# Side-chain changes in an antibody Fv directed at Providencia signal peptidase I

The site on Providencia signal peptidase I posed a mixed chemical problem. Aromatic and aliphatic side chains, which favor burial, shared the surface with charged groups that need water or a polar partner, and with glycines that offer little beyond backbone. A binder had to cover the nonpolar parts without leaving the charges stranded.

Target sequence, possibly a single domain of the protein: MLHRFEIGIDPQNNQCLPPYRIYLVDKHDTTPVKGTTFAFSSKYMGESGKGIKMVDGVGGDAISVNDEETTVNGSMVGEGLALATESGHTPQELTRNGVIPEGRIWLMGRTKLSFDSRYWGSVPETQIIGRAYPIW

Starting Fv: VH: EVQLVQSGAEVKKPGESLKISCKGSGYAFTFRMIGWVRQMPGKGLEWMGDIFLLDSYTYYSEKFKVQVTISADKSISTAYLQWSSLKASDTAMYYCARDGDFDTDGYVYWGQGTLVTVSS VL: DIVMTQTPLSLSVTPGQPASISCRSSQSLSEDKKAIILHWYLQKPGQSPQLLIYEVSKRYEGVPDRFSGSGSGTDFTLKISRVEAEDVGVYYCMQSFTGSYTFGQGTKVEIK

A model of the two together, with the target as the first chain:
Amino acid sequence: MLHRFEIGIDPQNNQCLPPYRIYLVDKHDTTPVKGTTFAFSSKYMGESGKGIKMVDGVGGDAISVNDEETTVNGSMVGEGLALATESGHTPQELTRNGVIPEGRIWLMGRTKLSFDSRYWGSVPETQIIGRAYPIW
Amino acid sequence: EVQLVQSGAEVKKPGESLKISCKGSGYAFTFRMIGWVRQMPGKGLEWMGDIFLLDSYTYYSEKFKVQVTISADKSISTAYLQWSSLKASDTAMYYCARDGDFDTDGYVYWGQGTLVTVSS
Amino acid sequence: DIVMTQTPLSLSVTPGQPASISCRSSQSLSEDKKAIILHWYLQKPGQSPQLLIYEVSKRYEGVPDRFSGSGSGTDFTLKISRVEAEDVGVYYCMQSFTGSYTFGQGTKVEIK
């Protein structure tokens, strides 16, 4: 039980996947599935070094990021680049298209201020901690 | 064009303090990591640590954790490496480096290096 | 800390001949066949390091196809199919596993 499951808390100041902040993480379920929530490790998460986000893209998927939206294979997964503006940058500095490399995932929150792949790109699958199930 | 421009060479004496800089341009500085790498004369590359500019959180190599301070001023797109009391063994070339974009991992962009010489 | 051990530490190659550099990690850098956070850099004389290969086998843009990378787990290899004069320098592997990064000791490649 302790080796398989852990309690995860979304560490970001802004709620990224409302209404939930507390998750049960299944560390034995590390295969990414689009449209599901995962805990992951990343230096982008600061002191905690961990985050919880939706996996919206996997290797081979086409991505597009611009001021209005982020899409994966043409389907919108996020709106805007609000953190760029709030940090004194132009959205153009982050506007791009590409294909997610094999073995990487695209991580998104569901709010305008979520700090996610819009800003730091895809993340290696090896950084997945486990599938996250909302508790509270 | 992404560029990392480092401050100039330094000649110092043991016990003196020093702060060297790495100024980034051509990208959204706030959202990227800047790392510092030491190369002692005739030796290989050593990772010292890095800093995430959005929240200024720093990661240090255990070897360097108490020897240096890594900091940044995001208002001028600049990261710093600082010693409170230099030793002769701090004589080295110091590089700053930035991680890659969407498709690339690892340090892609490198500064030109800052040579620090510490001698009596 | 993950220790990266390169062999050989020095390599003298006749122009046009192949070269092979090994890098071994003290811990597995992957738990299966998925993305491995292992990169290769070249530092030419008097220059800053430059990225050659990222994520084990992906060539960075502009890198000639005579360079190839392979490996998994703890064992990784950089191959140069035909060494040219411009390939002279010191080659480093680096692991970028979350937390702490580590370079290998370097392999000096020169033309004999």
């Amino acid at each position: 039980m302790l080796h398989r499951f852990e309690i995860g808390i979304d560490p970001q100041n802004n709620q990224c996947l409302p209404p939930y902040r507390i998750y049960l993480v299944d560390k034995h379920d590390t295969t990414p599935v689009k449209g599901t929530t995962f805990a992951f490790s990343s230096k982008y998460m600061g002191e905690s070094g961990k985050g919880i986000k939706m996996v919206d893209g996997v290797g081979g998927d086409a991505i597009s990021v611009n001021d209005e939206e982020t899409t994966v294979n043409g389907s919108m997964v996020g709106e805007g680049l609000a953190l760029a503006t709030e940090s004194g940058h132009t959205p153009q500095e982050l506007t791009r298209n590409g294909v997610i490399p094999e073995g990487r995932i695209w991580l998104m929150g569901r709010t305008k201020l979520s700090f996610d792949s819009r800003y730091w790109g895809s993340v290696p699958e090896t950084q997945i901690i486990g599938r996250a199930y909302p508790i509270w | 064009e992404v560029q990392l421009v480092q401050s100039g060479a330094e000649v110092k004496k043991p016990g003196e303090s020093l702060k060297i800089s790495c100024k980034g341009s051509g990208y959204a500085f706030t959202f990227r990591m800047i790392g510092w790498v030491r190369q002692m004369p005739g030796k290989g590359l050593e990772w010292m640590g890095d800093i995430f500019l959005l929240d200024s959180y720093t990661y240090y190599s255990e070897k360097f954790k108490v020897q240096v301070t890594i900091s940044a001023d995001k208002s001028i797109s600049t990261a710093y490496l600082q010693w409170s009391s230099l030793k002769a063994s701090d004589t080295a070339m110091y590089y700053c480096a930035r991680d890659g974009d969407f498709d690339t991992d690892g340090y892609v962009y490198w500064g030109q290096g800052t040579l620090v010489t510490v001698s009596s | 800390d993950i220790v990266m051990t390169q062999t050989p530490l020095s390599l003298s190659v006749t122009p046009g001949q192949p070269a092979s550099i090994s890098c071994r990690s003290s811990q597995s850098l992957s738990e299966d066949k998925k993305a491995i956070i292992l990169h290769w850099y070249l530092q030419k004389p008097g220059q800053s390091p430059q990225l050659l290969i990222y994520e084990v086998s992906k060539r960075y843009e502009g890198v000639p196809d005579r360079f190839s990378g392979s490996g998994s787990g703890t064992d990784f290899t950089l191959k140069i199919s035909r060494v040219e004069a411009e390939d002279v320098g010191v080659y480093y592997c680096m692991q970028s596993f979350t937390g702490s990064y580590t370079f290998g000791q370097g392999t000096k490649v020169e033309i004999k």

HC and LC mark residues of the antibody's heavy and light variable domains, numbered sequentially along each chain rather than by an antibody scheme. All structures and binding outcomes were computational predictions, and none was measured.

In the starting model, HC Phe31 lay in a largely nonpolar patch that included target Leu94, Phe115 and Tyr119. Target Lys43 formed a salt bridge with HC Asp50, while target Arg104 paired with HC Asp105 and LC Glu55. Each mutant was built on and compared with the baseline, meaning the best design up to that point.

## 1. HC R32I/LC G99A

The double mutant HC R32I/LC G99A ranked worse than the starting design and was dropped. HC Arg32 had grazed target Tyr44, Tyr119 and Trp120, and the backbone of LC Gly99 had hydrogen-bonded to target Lys43. One change removed a charge and the other restricted a flexible backbone, but the mutant could not be placed reliably, and neither could be blamed alone.

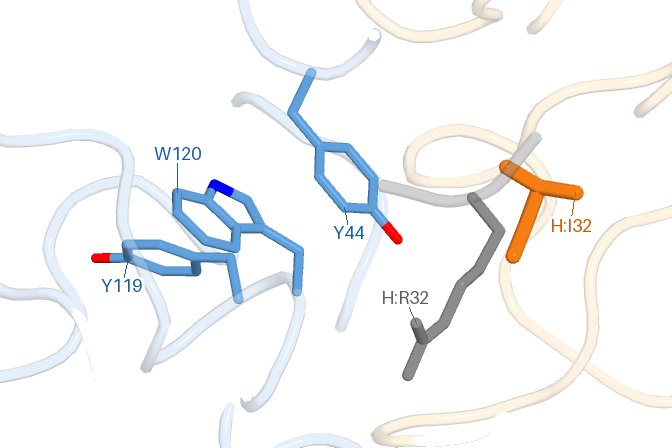
HC R32I, with the old side chain in gray, the new one in orange, and target Tyr44, Tyr119 and Trp120 in blue. These views use one predicted model apiece and draw its polar contacts as dashes; the text counts only contacts that most of the models share.

## 2. LC I37R

LC I37R ranked worse, leaving the baseline unchanged. The isoleucine had made only marginal contact with target Pro124 and Gln127. A long, charged side chain may have fitted poorly where a compact nonpolar one had been, although there was no dependable model of the complex to confirm this.

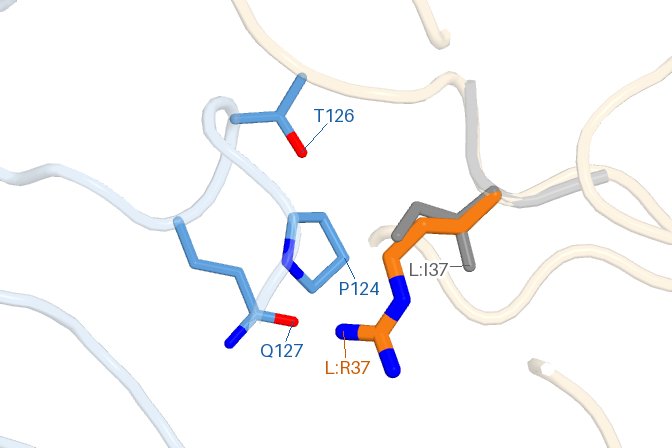
LC I37R laid onto the earlier design's pose, near target Pro124, Thr126 and Gln127.

## 3. HC L54V

With HC L54V, the design ranked worse and was set aside. Leucine had rested against target Phe115. Valine is shorter and branches closer to the backbone, so it may have fallen short of that ring, but its position remained uncertain.

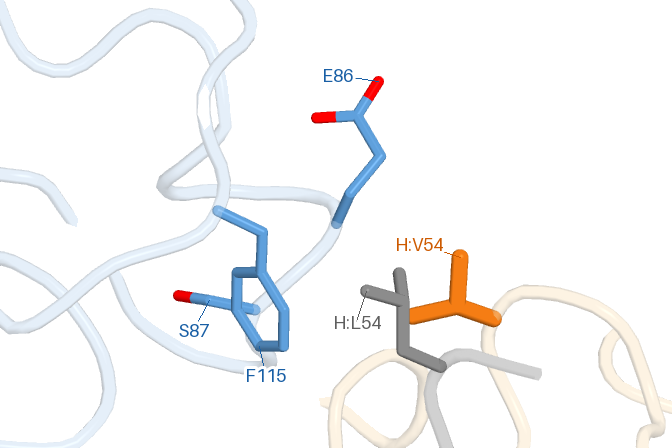
HC L54V beside target Glu86, Ser87 and Phe115.

## 4. HC F31Y

The HC F31Y mutant ranked worse and was not kept. Phenylalanine had nestled among target Leu83, Ala84, Ser87, His89, Leu94, Phe115 and Tyr119. Tyrosine adds a hydroxyl that needs both room and a hydrogen-bond partner, which such close surroundings may not have supplied. No trustworthy binding geometry emerged for the mutant.

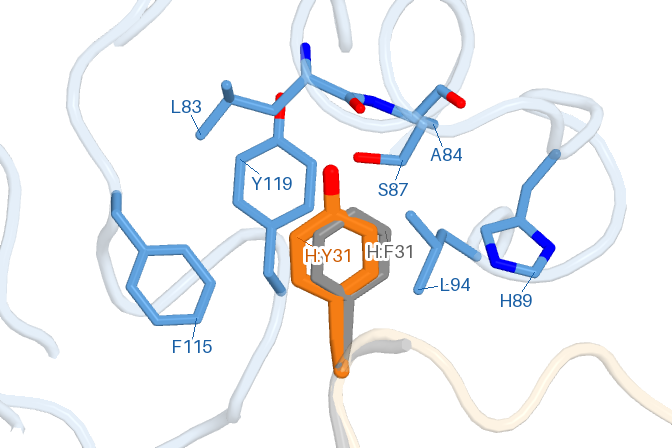
HC F31Y superimposed on the earlier design's pose, among target residues including His89, Leu94, Phe115 and Tyr119.

## 5. HC D103P/D105T

Together, HC D103P/D105T ranked worse, so the starting design remained the baseline. In CDR-H3, HC Asp103 had lain against target Pro101, and HC Asp105 had formed a salt bridge with target Arg104. Loss of the negative charges or a loop constrained by proline could have been responsible. The changes were not separated, and the new contacts could not be assigned.

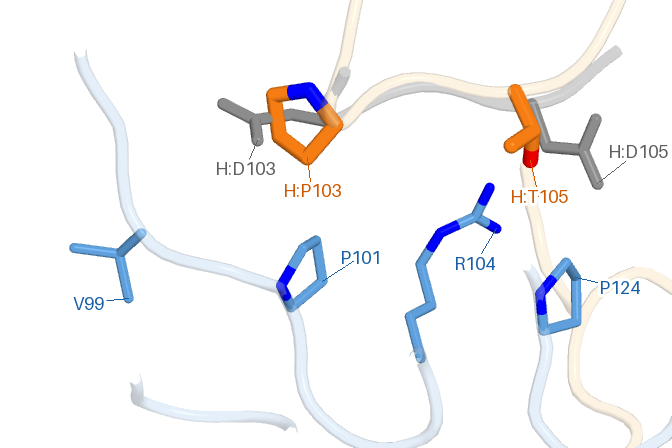
HC D103P/D105T overlaid on the earlier design's pose, with target Val99, Pro101, Arg104 and Pro124.

## 6. HC D99E

HC D99E ranked far better and became the baseline. Aspartate had hydrogen-bonded to target Tyr44, whereas glutamate only brushed that residue in this model, so the direct contacts did not explain the large gain. Glutamate carries the same charge on a side chain one methylene longer, which may have suited the conformation of CDR-H3.

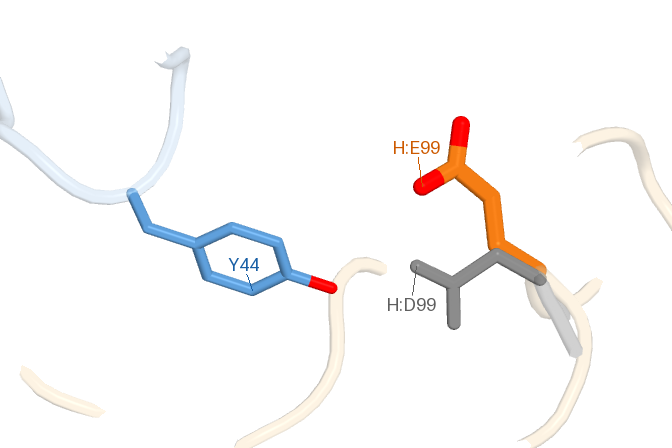
HC D99E next to target Tyr44.

## 7. HC A28H

Against the new baseline, HC A28H ranked far worse and was discarded. The alanine methyl group had sat against target His89. An imidazole ring may have crowded that residue and disturbed the approach of CDR-H1, though the mutant complex was too uncertain to show a clash.

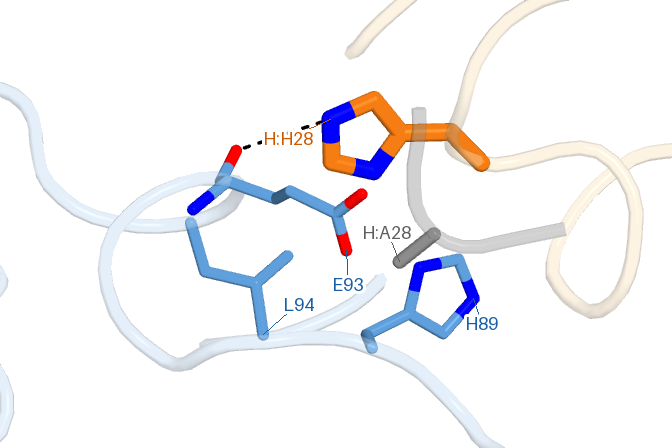
HC A28H with target His89, Glu93 and Leu94.

## 8. HC F29Y/E99A

The combination HC F29Y/E99A ranked worse, and neither change was retained. HC residue 29 skimmed target His89 as either phenylalanine or tyrosine. At HC position 99, alanine lost the glutamate's light contact with target Tyr44. Removal of the carboxylate was a plausible cause, given the sensitivity of this position in mutant 6, but an effect of the added hydroxyl could not be excluded.

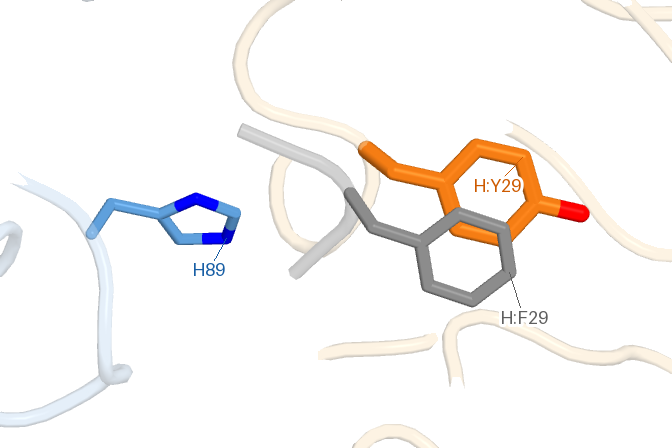
The HC F29Y change near target His89.

## 9. HC Y57V

HC Y57V ranked better and was carried forward. Valine met target Gly46 and Glu47 as tyrosine had, so this stretch of loop apparently did not require a large ring. Elsewhere, HC Asp50 gained close contact with target Lys43, while packing was lost between HC Thr30 and target His89 and between HC Phe31 and target Leu83. The smaller side chain may have let CDR-H2 settle more closely around the lysine.

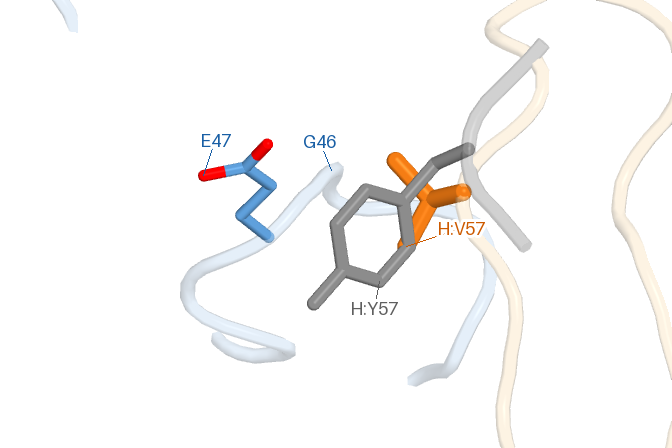
HC Y57V alongside target Gly46 and Glu47.

## 10. HC L54Y

The mutant carrying HC L54Y ranked better and replaced the baseline. Tyrosine kept the contact with target Phe115. With valine worse than leucine in mutant 3 and tyrosine better here, the position appeared to reward greater reach or a broader face against that ring.

Packing also shifted elsewhere. HC Thr30 regained it with target His89, and HC Glu99 and HC Phe102 closed against target Tyr44 and Trp120, respectively. HC Met33 drew away from target Tyr44, and HC Phe102 from target Leu94, so the benefit may not have been purely local.

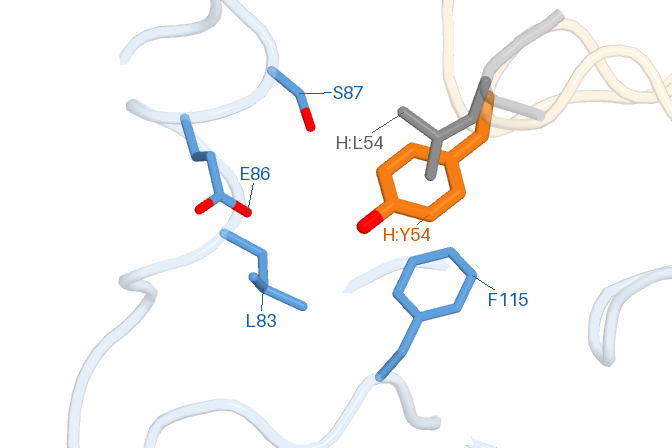
HC L54Y with target Leu83, Glu86, Ser87 and Phe115.

## 11. LC G99L

LC G99L ranked about the same, and glycine was retained. Leucine preserved the backbone hydrogen bond to target Lys43 and added packing against it. A main-chain bond can survive a change of side chain, which may explain the tolerance, but the added contact brought no evident advantage.

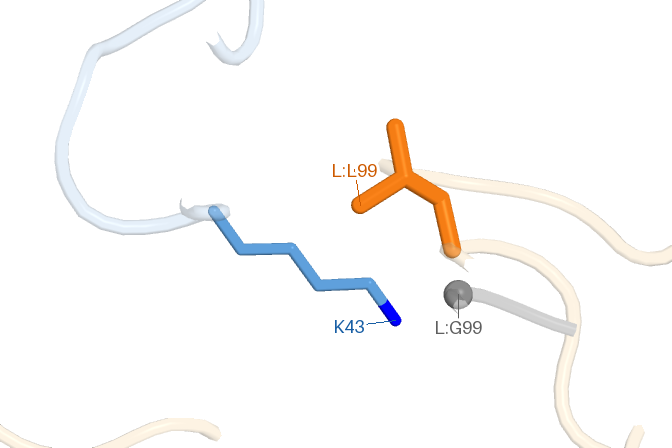
LC G99L beside target Lys43.

## 12. HC M33L/F102P

HC M33L/F102P ranked better, and both changes entered the baseline. HC Met33 had contacted target Lys43, whereas leucine lay against both Lys43 and Tyr44. HC Phe102 had leaned on target Arg96, Trp120 and Gly121, which proline touched only lightly, and a hydrogen bond from HC Arg32 to target Tyr44 disappeared. A better fit of the branched leucine, a stiffer CDR-H3 or both may have outweighed these losses, but neither change was tested alone.

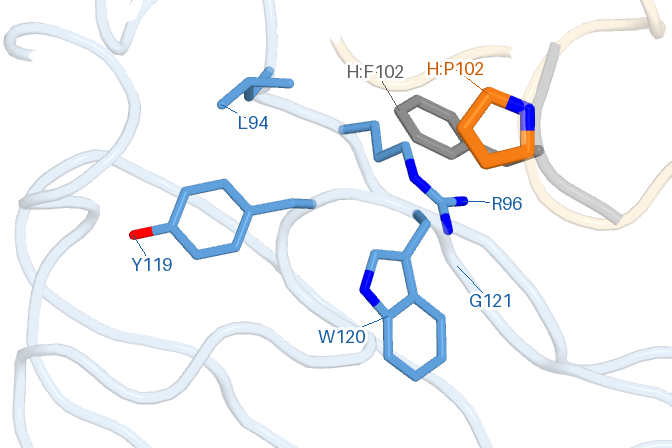
The HC F102P change with target Leu94, Arg96, Tyr119, Trp120 and Gly121.

## 13. LC I36V

The ranking was essentially unchanged by LC I36V, which was not adopted. Isoleucine had reached target Pro124, while valine, one carbon smaller, made no persistent contact with the target. This nonpolar contact therefore seemed to contribute little.

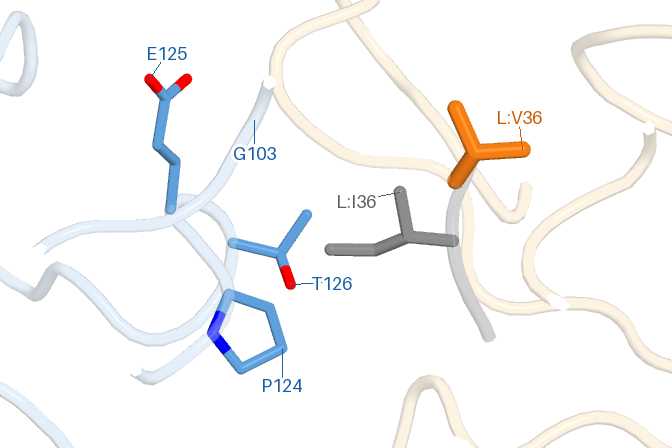
LC I36V near target Gly103, Pro124, Glu125 and Thr126.

## 14. LC G99W

LC G99W ranked roughly level with the baseline, which stayed in place. Tryptophan kept the backbone hydrogen bond to target Lys43 and spread over target Ser41, Ser42, Lys43 and Gly49, but LC Tyr101 lost its contact with the lysine. The gains and the loss may have cancelled. As with leucine, covering more surface here did not improve predicted binding.

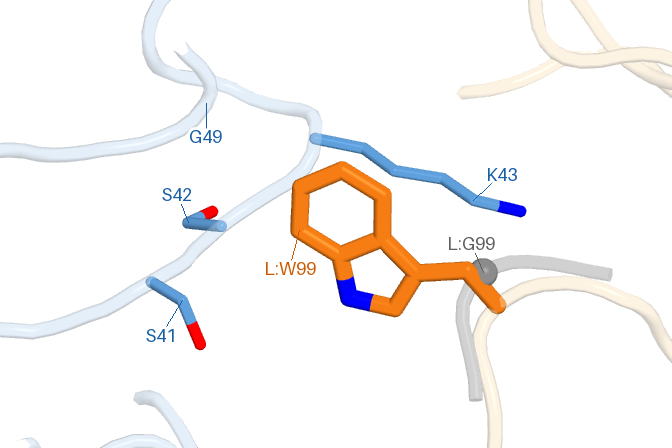
LC G99W with target Ser41, Ser42, Lys43 and Gly49.

## 15. HC T104L

With HC T104L, the design ranked about as before, and threonine was kept. It had made glancing contact with target Arg104, whereas leucine had no stable partner on the target. HC Arg32 recovered its hydrogen bond to target Tyr44, without a clear benefit.

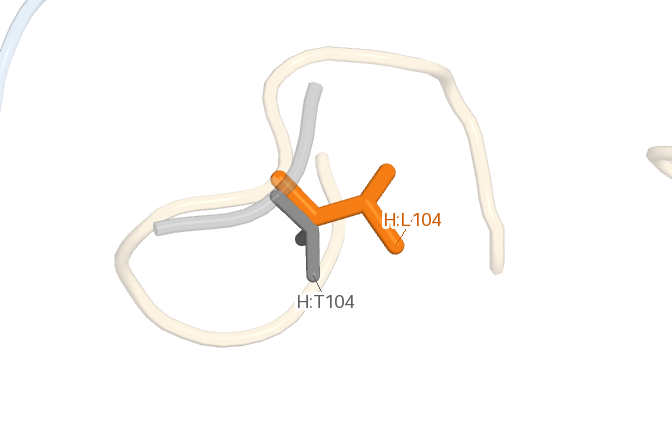
HC T104L, with no target residue near enough to be drawn.

## 16. HC A28G

HC A28G ranked on a par with the baseline and was not taken up. Alanine had packed against target His89, while glycine only skirted His89 and Leu94. Set beside the histidine of mutant 7, this suggested that small size mattered more here than the methyl contact itself.

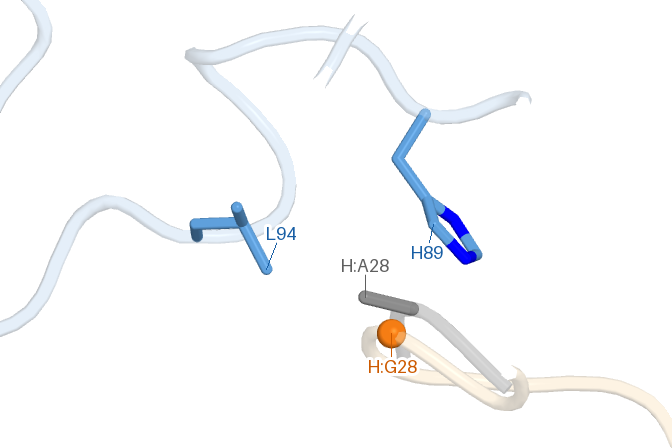
HC A28G near target His89 and Leu94.

## The best design and the preferences of the site

The best design was mutant 12, which carried HC M33L/L54Y/Y57V/D99E/F102P with an unchanged LC. It ranked far better than the start, and its interface was predicted with confidence.

Final Fv: VH: EVQLVQSGAEVKKPGESLKISCKGSGYAFTFRLIGWVRQMPGKGLEWMGDIFLYDSVTYYSEKFKVQVTISADKSISTAYLQWSSLKASDTAMYYCAREGDPDTDGYVYWGQGTLVTVSS VL: DIVMTQTPLSLSVTPGQPASISCRSSQSLSEDKKAIILHWYLQKPGQSPQLLIYEVSKRYEGVPDRFSGSGSGTDFTLKISRVEAEDVGVYYCMQSFTGSYTFGQGTKVEIK

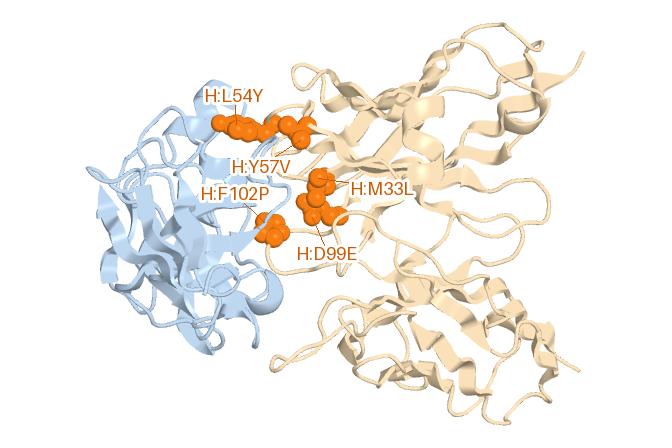
The whole final complex, with the target in pale blue, the binder in pale orange and the side chains that differ from the start as orange spheres.

The predictions favored aromatic cover for the target's nonpolar surface. HC Phe31, Phe52 and Tyr54 gathered around target Phe115, with HC Phe31 also reaching target Leu94 and Tyr119. Small residues suited HC position 28 beside target His89, which hydrogen-bonded to HC Thr30, and compact valine was preferred to tyrosine at HC position 57.

The polar groups had matching partners in the final model. Target Lys43 was held by a salt bridge to HC Asp50 and by the LC Gly99 backbone, and was flanked by HC Leu33, HC Tyr59 and LC Tyr101. Glutamate was favored at HC position 99, where it now hydrogen-bonded to target Tyr44. The acidic HC Asp103 and LC Glu55 paired with target Arg96 and Arg104, respectively. HC Leu33 and Pro102 were supported only as a pair.

The predictions argued against histidine's bulk at HC position 28, a hydroxyl on HC Phe31, a shorter side chain at HC position 54 and arginine at LC position 37. Removing charge at HC positions 32, 99, 103 or 105 also appeared risky, although each was tested only alongside another change. Larger nonpolar side chains at LC position 99 or HC position 104 were tolerated but offered no predicted gain.